The target was the YokE-like PH domain-containing protein from unclassified Candidatus Saccharibacteria.

Target sequence: MDKGTEKLYDVAIKAHDILFSANTVFPFTLFPNTITIDREKVTIVHRPFFRMAKIVSVRIHDLLNVESDVGPFFGTLHLTSRYFLNNPESINFLWRSETAKAQRLLQGYIIAQHEKVNCSNIPKDELIVLLDDLGRGASD

Starting minibinder sequence: SNDDDDYIITKKGKRIYQYEVEKLGYGKPAKNKKQAKKKIEVAEEFLENDEFKLSKLDKKATRAEIKELEKFLQ

A model of the two together, with the target as the first chain:
């Protein structure tokens, strides 16, 4: 196997390195909607009907803002990117704790980008902790 | 409680925790009549409690699932 093929394979594996994944609590007739955050993108899979899926991926580099609305039991995550300025992408019915975790990780990515931090060489488990800490805001 | 786990609250005030809802295997066929009845109970809580903020489309899907589970009970 030549070095070029090995490098492409390594890049492909890192692009699928999953930092966070959650299913919506939509209890029964539809497959749950899914949010997945890897090193390169956030992906939302909407499953409005059996055997039908709408997949939206937003590269971390294109992510402008992340917001959450938290109700008594569940939360909704809203993603704003340069492709969705007027129609932010949303995923509803996440558990409250999963909504908060996803929001912190994505906010951490936005902060890391603004600070020009290179996250590509940070091990997955360390990266999750660092992004989570960044997403909680500046330390007091 | 809210301390360490996520939950929903039934109309009688009982807490149903995240792990209990996840054990029901939503999106999968019911294994037996007991599980089907429990899936219906939870689905009805989603319909009846406005705090869950289901859209009209979500409510329609929820009612359709209840009907499928009721067929399983027949």
């Amino acid at each position: 196997m030549d070095k070029g093929t090995e490098k492409l394979y390594d890049v492909a594996i890192k692009a699928h390195d999953i930092l966070f994944s959650a299913n919506t609590v939509f209890p029964f007739t539809l497959f749950p909607n899914t949010i997945t955050i890897d090193r390169e993108k956030v992906t939302i899979v909407h499953r409005p009907f059996f055997r039908m899926a709408k997949i939206v991926s937003v590269r971390i580099h294109d992510l402008l803002n992340v917001e959450s609305d938290v109700g008594p039991f569940f939360g909704t995550l809203h993603l704003t990117s340069r492709y969705f300025l007027n129609n932010p992408e949303s995923i509803n019915f996440l558990w409250r704790s999963e909504t908060a975790k996803a929001q912190r990780l994505l906010q951490g990515y936005i902060i890391a980008q603004h600070e020009k931090v290179n996250c590509s060489n940070i091990p997955k488990d360390e990266l999750i902790v660092l992004l989570d800490d960044l997403g909680r805001g500046a330390s007091d | 409680s809210n301390d360490d786990d996520d939950y929903i609250i039934t109309k009688k005030g009982k807490r149903i925790y995240q792990y209990e809802v996840e054990k029901l295997g939503y999106g999968k066929p019911a294994k037996n009549k007991k599980q089907a009845k429990k899936k219906i109970e939870v689905a009805e809580e989603f319909l009846e409690n406005d705090e869950f903020k289901l859209s009209k489309l979500d409510k329609k899907a929820t009612r359709a699932e209840i009907k499928e589970l009721e067929k399983f009970l027949q």

All structures and binding outcomes described here were computational predictions, and none was measured experimentally.

## Variant 1: D6M/T62M

Introducing D6M/T62M into the starting design was predicted to diminish binding greatly. Binder loop residue D6 had rested against target W95 and hydrogen-bonded to target S97, including its backbone, while T62 in binder helix 3 had met target F28. The variant could not be placed reliably, but methionine lacks aspartate's hydrogen-bonding oxygens, which may have contributed to the loss.

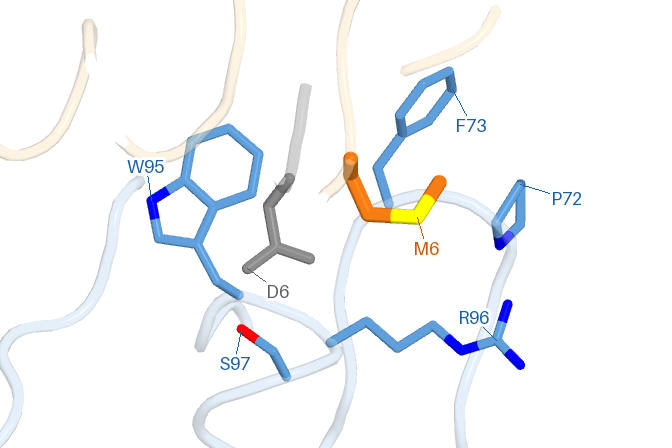
D6M near target W95, R96 and S97, with the old side chain in gray, the new one in orange and target residues in blue. Only one of the repeated predictions is pictured each time, with dashes for its possible hydrogen bonds; some don't hold up in repeat predictions, and the text doesn't count them.

## Variant 2: D6N/V21I

With D6N/V21I, predicted binding was essentially unchanged, and the starting design remained the current lead. Binder N6 preserved the hydrogen bonds to target S97, and I21 in helix 1 lay against target W95 as valine had. Position 6 therefore seemed able to do without its charge when a similar polar shape remained.

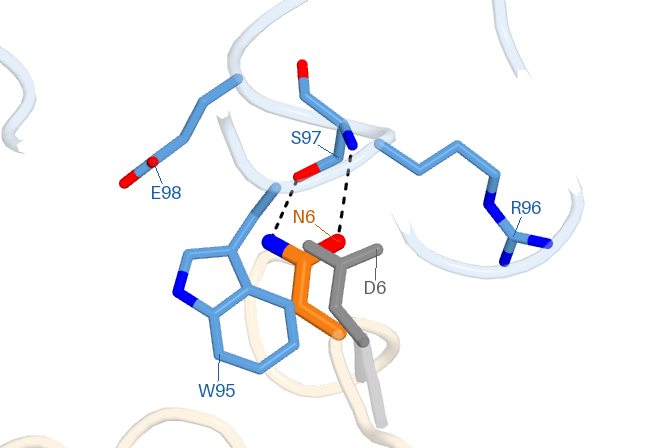
D6N beside target W95 and S97.

## Variant 3: D6I/F52Y

Predicted binding was much weaker for D6I/F52Y. Isoleucine could not reproduce the side-chain hydrogen bonds to target S97, and tyrosine added a hydroxyl to a binder loop residue that had contacted target F73 and F74. No dependable binding geometry emerged, and either change could have been responsible.

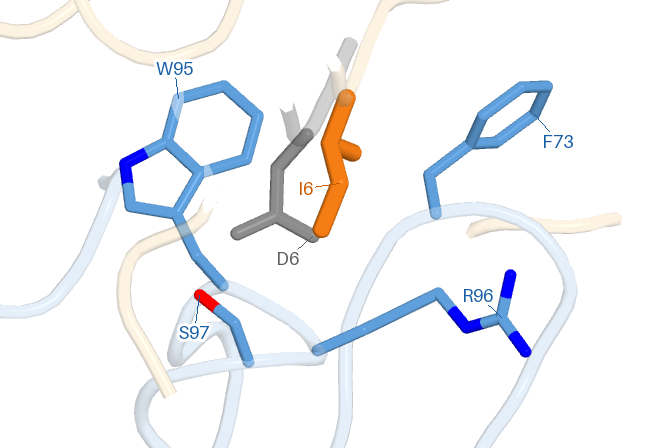
D6I, superimposed on the earlier design's pose, near target F73, W95 and S97.

## Variant 4: D6T/D58F

D6T/D58F was predicted to diminish binding sharply. Binder D58 in helix 3 had only grazed target F93, and the variant's placement was too uncertain to show what phenylalanine did there. Threonine, though polar, is branched and has less reach than aspartate, so it may have been a poor partner for target S97.

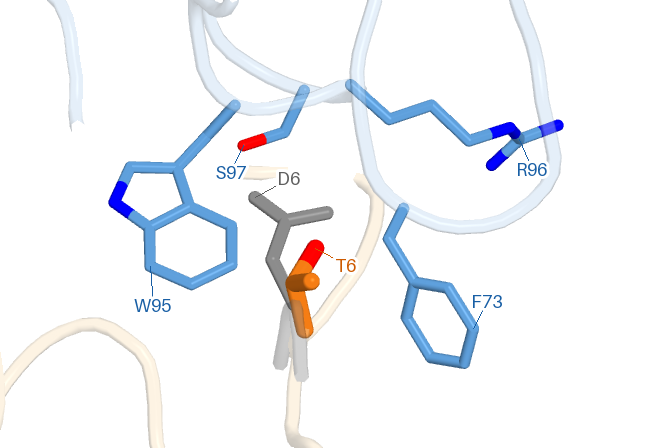
D6T alongside target W95, R96 and S97.

## Variant 5: D6M/Q18L

Pairing the changes D6M/Q18L gave weaker predicted binding. Binder Q18 in helix 1 had shared target W95 with D6, and the new contacts could not be established. Every variant with a residue other than aspartate or asparagine at position 6 had lost ground, which implicated that site, although a second change was always present.

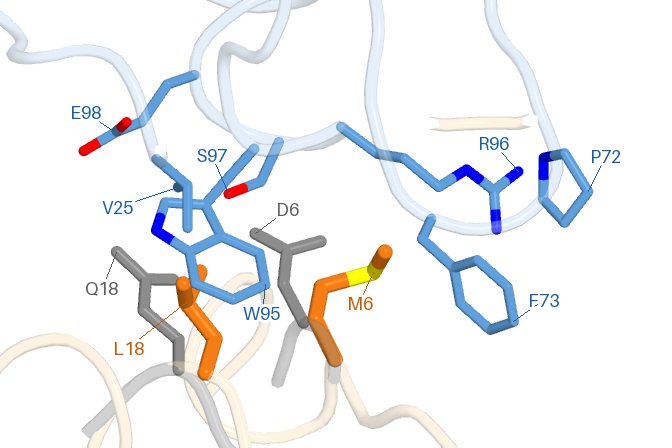
D6M/Q18L, overlaid on the earlier design's pose, with target W95, S97 and E98.

## Variant 6: V21S/K53L

A large drop in predicted binding followed V21S/K53L. Binder V21 had leaned on target W95, whereas loop residue K53 had scarcely reached target F93. The complex was not modelled with confidence, but a small polar serine plausibly offered too little nonpolar surface to the tryptophan ring.

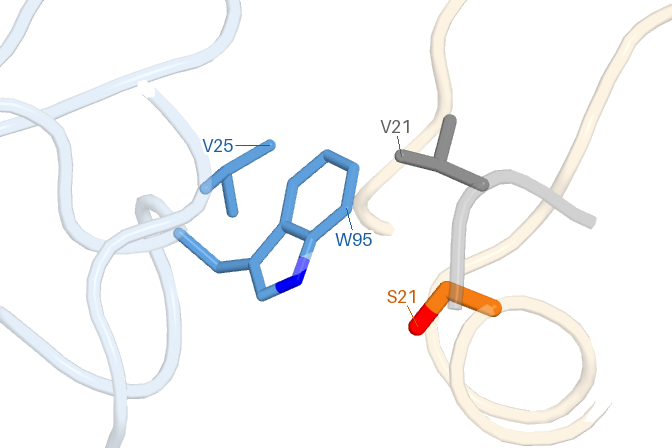
V21S near target V25 and W95.

## Variant 7: F46L/T62I

For F46L/T62I, predicted binding was weaker. F46 in binder helix 2 had engaged target F74, and binder T62 had touched target F28. Leucine may have fitted this aromatic surface less well, or isoleucine may have been too bulky, but the variant lacked a reliable placement that could distinguish the two.

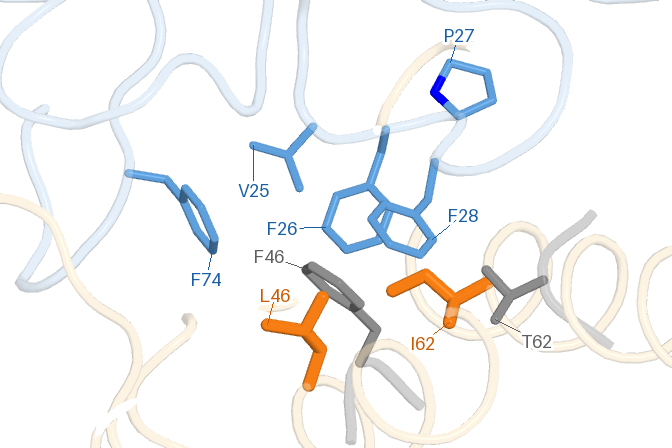
F46L/T62I among target F26, F28 and F74.

## Variant 8: Y26K/D58E

Y26K/D58E left predicted binding about level, so the starting design was still the current lead. Binder loop position 26 exchanged its contact with target F28 for one with P32, while the longer binder E58 reached target F26. The gains and the loss may have offset each other.

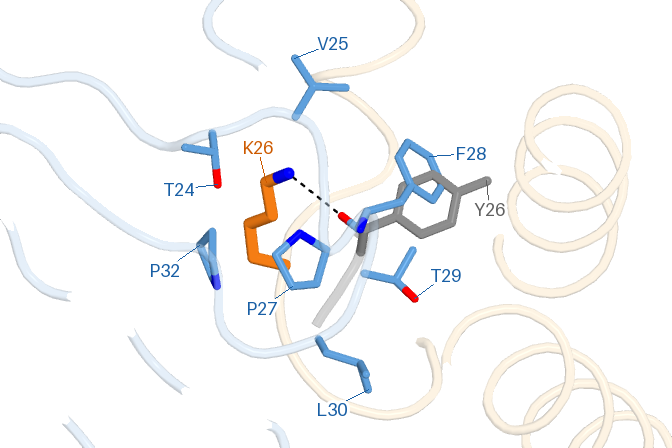
Y26K with target F28, L30 and P32.

## Variant 9: I9K/F52M

I9K/F52M was predicted to boost binding, and this variant became the current lead. K9 in binder strand 1 still lay against target F73, and binder M52 retained target F73 and F74. The unchanged partners did not explain the gain, although both new side chains are flexible and can fit their aliphatic portions around aromatic rings.

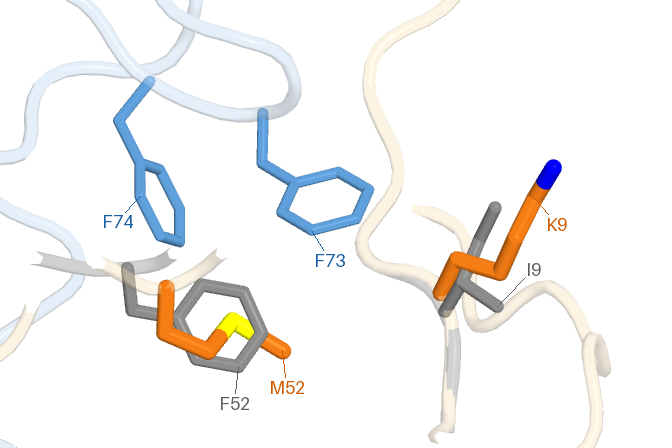
I9K/F52M beside target F73 and F74.

## Variant 10: Q18R/Y26L

Adding Q18R/Y26L made predicted binding stronger, and both changes were carried forward. Binder R18 kept the contact with target W95 and formed a salt bridge to target E98, while binder L26 covered target F28 as tyrosine had. The new charge pair offered the likeliest explanation, particularly as target E98 had faced the like-charged binder E22 in the starting design, but its effect was not isolated.

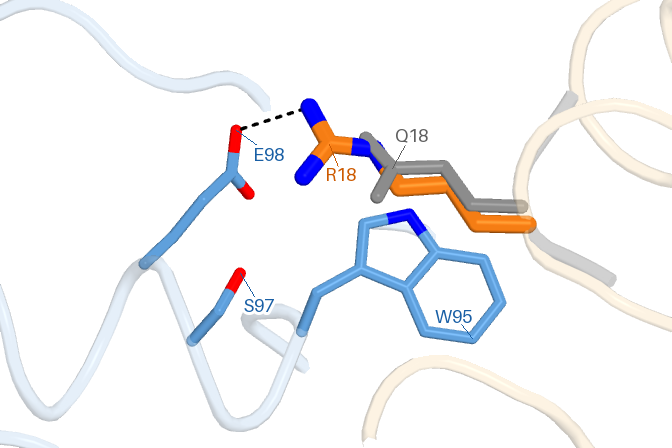
Q18R near target W95 and E98.

## Variant 11: F46Q/D58Q

Relative to the current lead, F46Q/D58Q had far weaker predicted binding. Binder F46 had nestled among target F26, F28 and F74, whereas Q46 met only target P27, and position 58 loosened its contact with target F26. The binder also shifted, separating its I8 from target F73 and its K28 from target L30. A polar amide was probably a poor substitute for a ring within this aromatic cluster.

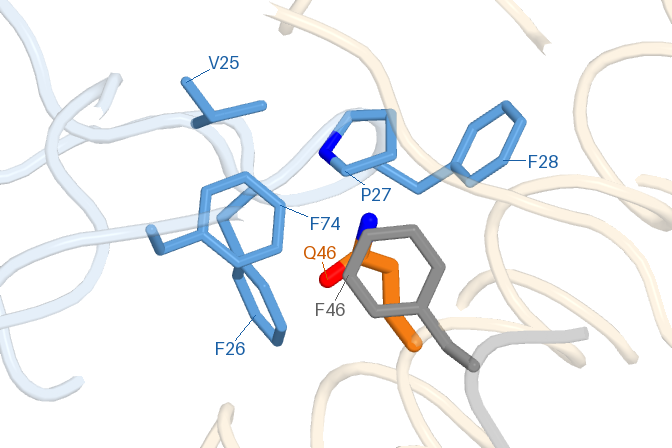
F46Q amid target F26, P27, F28 and F74.

## Variant 12: Y7M/D58E

Y7M/D58E was predicted to diminish binding and was not retained. Position 7 in binder strand 1 still contacted target F73, position 58 still contacted target F26, and binder D3 even gained a hydrogen bond to target S97. These contacts did not account for the decline. Because D58E had been tolerated alongside Y26K, loss of the tyrosine ring was a tentative explanation.

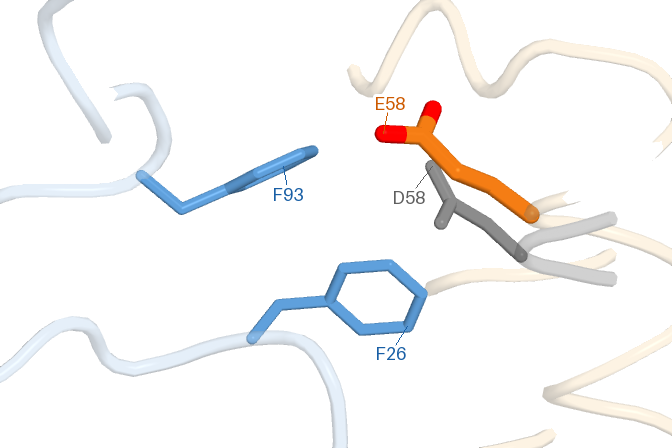
D58E with target F26 and F93.

## Variant 13: V21I/T62V

Predicted binding grew stronger with V21I/T62V, which became the current lead. Binder T62 had only skimmed target F26 and F28 in the preceding lead, but V62 settled against both, and I21 stayed on target W95. Elsewhere, binder A43 lost target F28, and binder D6 lost a hydrogen bond to the target R96 backbone and its packing against S97. Exchanging threonine's hydroxyl for a methyl plausibly suited the two phenylalanines, and V21I had shown no benefit alongside D6N, though neither change was tested alone.

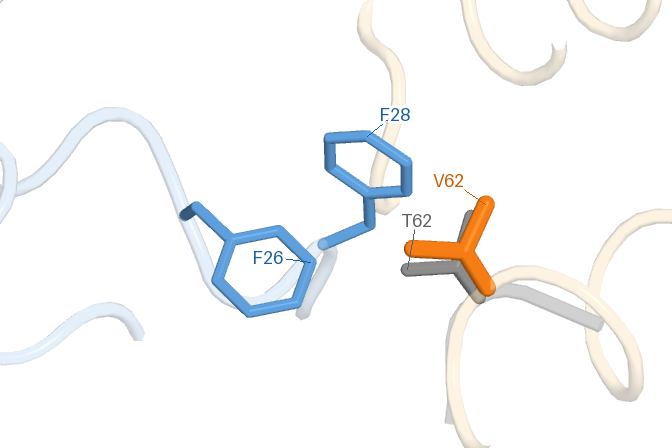
T62V next to target F26 and F28.

## Variant 14: K28M/K53M

K28M/K53M made little difference to predicted binding, and the current lead stood. In the binder's loops, M28 contacted target L30 as lysine had, and M53 merely brushed target G71, P72 and F93. Neither lysine's charge appeared essential.

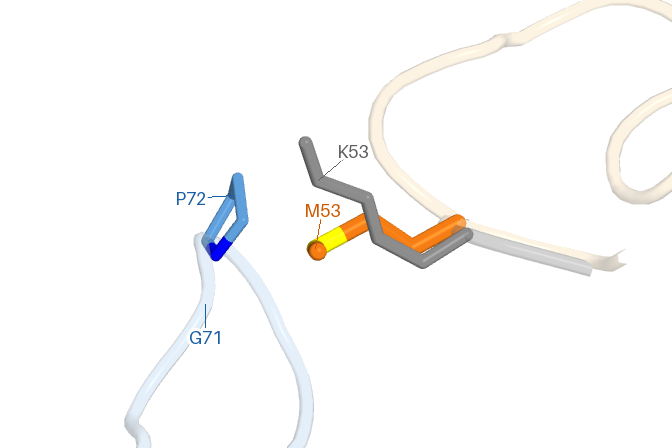
K53M near target G71 and P72.

## Variant 15: G27F/N49Q

G27F/N49Q was predicted to diminish binding severely. Both binder loop positions made only marginal target contacts before and after, but the binder moved. Its L26, K28 and F46 lost target F28, L30 and F74, respectively, while its M52 gained target F93 and its D58 gained target F28. A bulky ring in place of glycine may have forced this rearrangement.

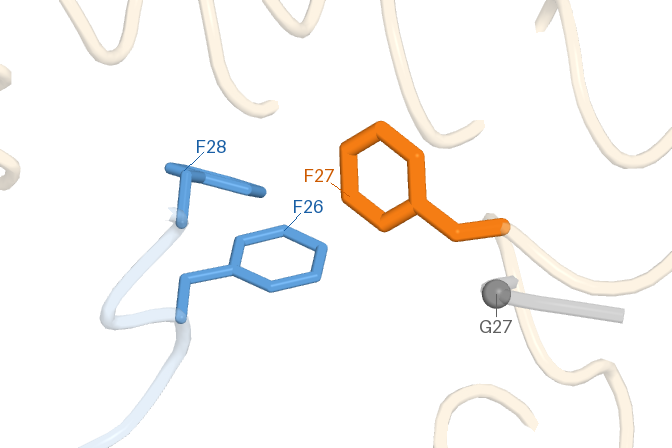
G27F near target F26 and F28, with the old binder superimposed on the new pose.

## Variant 16: E22A/L54I

With E22A/L54I, predicted binding was much weaker. In binder helix 1, A22 gave up glutamate's slight contact with target W95. Binder loop residue I54 kept leucine's partners, target F26 and F93, while binder E51 lost target F73. These modest differences did not readily explain so large a decline.

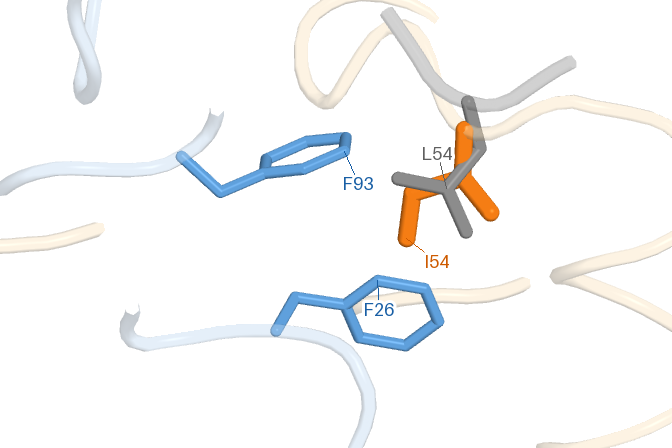
L54I beside target F26 and F93.

## The resulting design and its interface

The best design was variant 13, which carried I9K/Q18R/V21I/Y26L/F52M/T62V. Its predicted binding was far stronger than that of the starting design, and its interface was modelled with confidence.

Final sequence: SNDDDDYIKTKKGKRIYRYEIEKLGLGKPAKNKKQAKKKIEVAEEFLENDEMKLSKLDKKAVRAEIKELEKFLQ

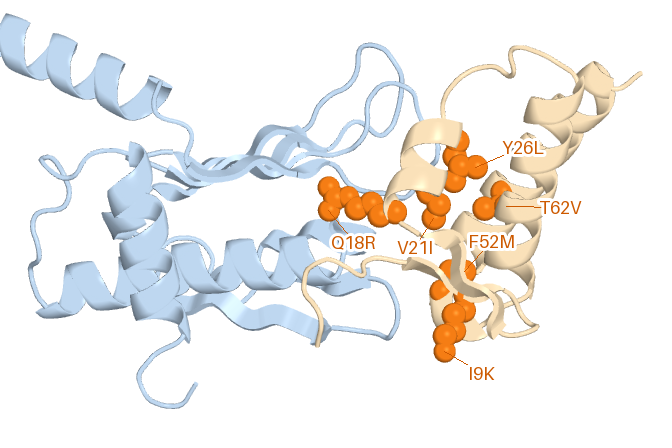
The whole final complex, with the target in pale blue, the binder in pale orange and side chains that differ from the start as orange spheres.

The predictions favored a binder that covered the target's aromatic residues with well-fitted nonpolar surface. Binder Y7, I8, K9, E51 and M52 gathered around target F73, and binder F46 spanned target F28 and F74. Aliphatic side chains served at binder L26 against target F28, L54 against F26 and F93, V62 against F26 and F28, and I21 against W95. Beside that tryptophan, the favored polar partners were aspartate or asparagine at binder position 6 for target S97, and arginine at position 18 for target E98.

Because changes always came in pairs, the lessons for single positions remained inferences. Within that limit, the predictions argued against hydrophobic or β-branched residues at binder position 6, a small polar residue at 21, bulk at 27, removal of the rings at 7 and 46, and the combination E22A/L54I.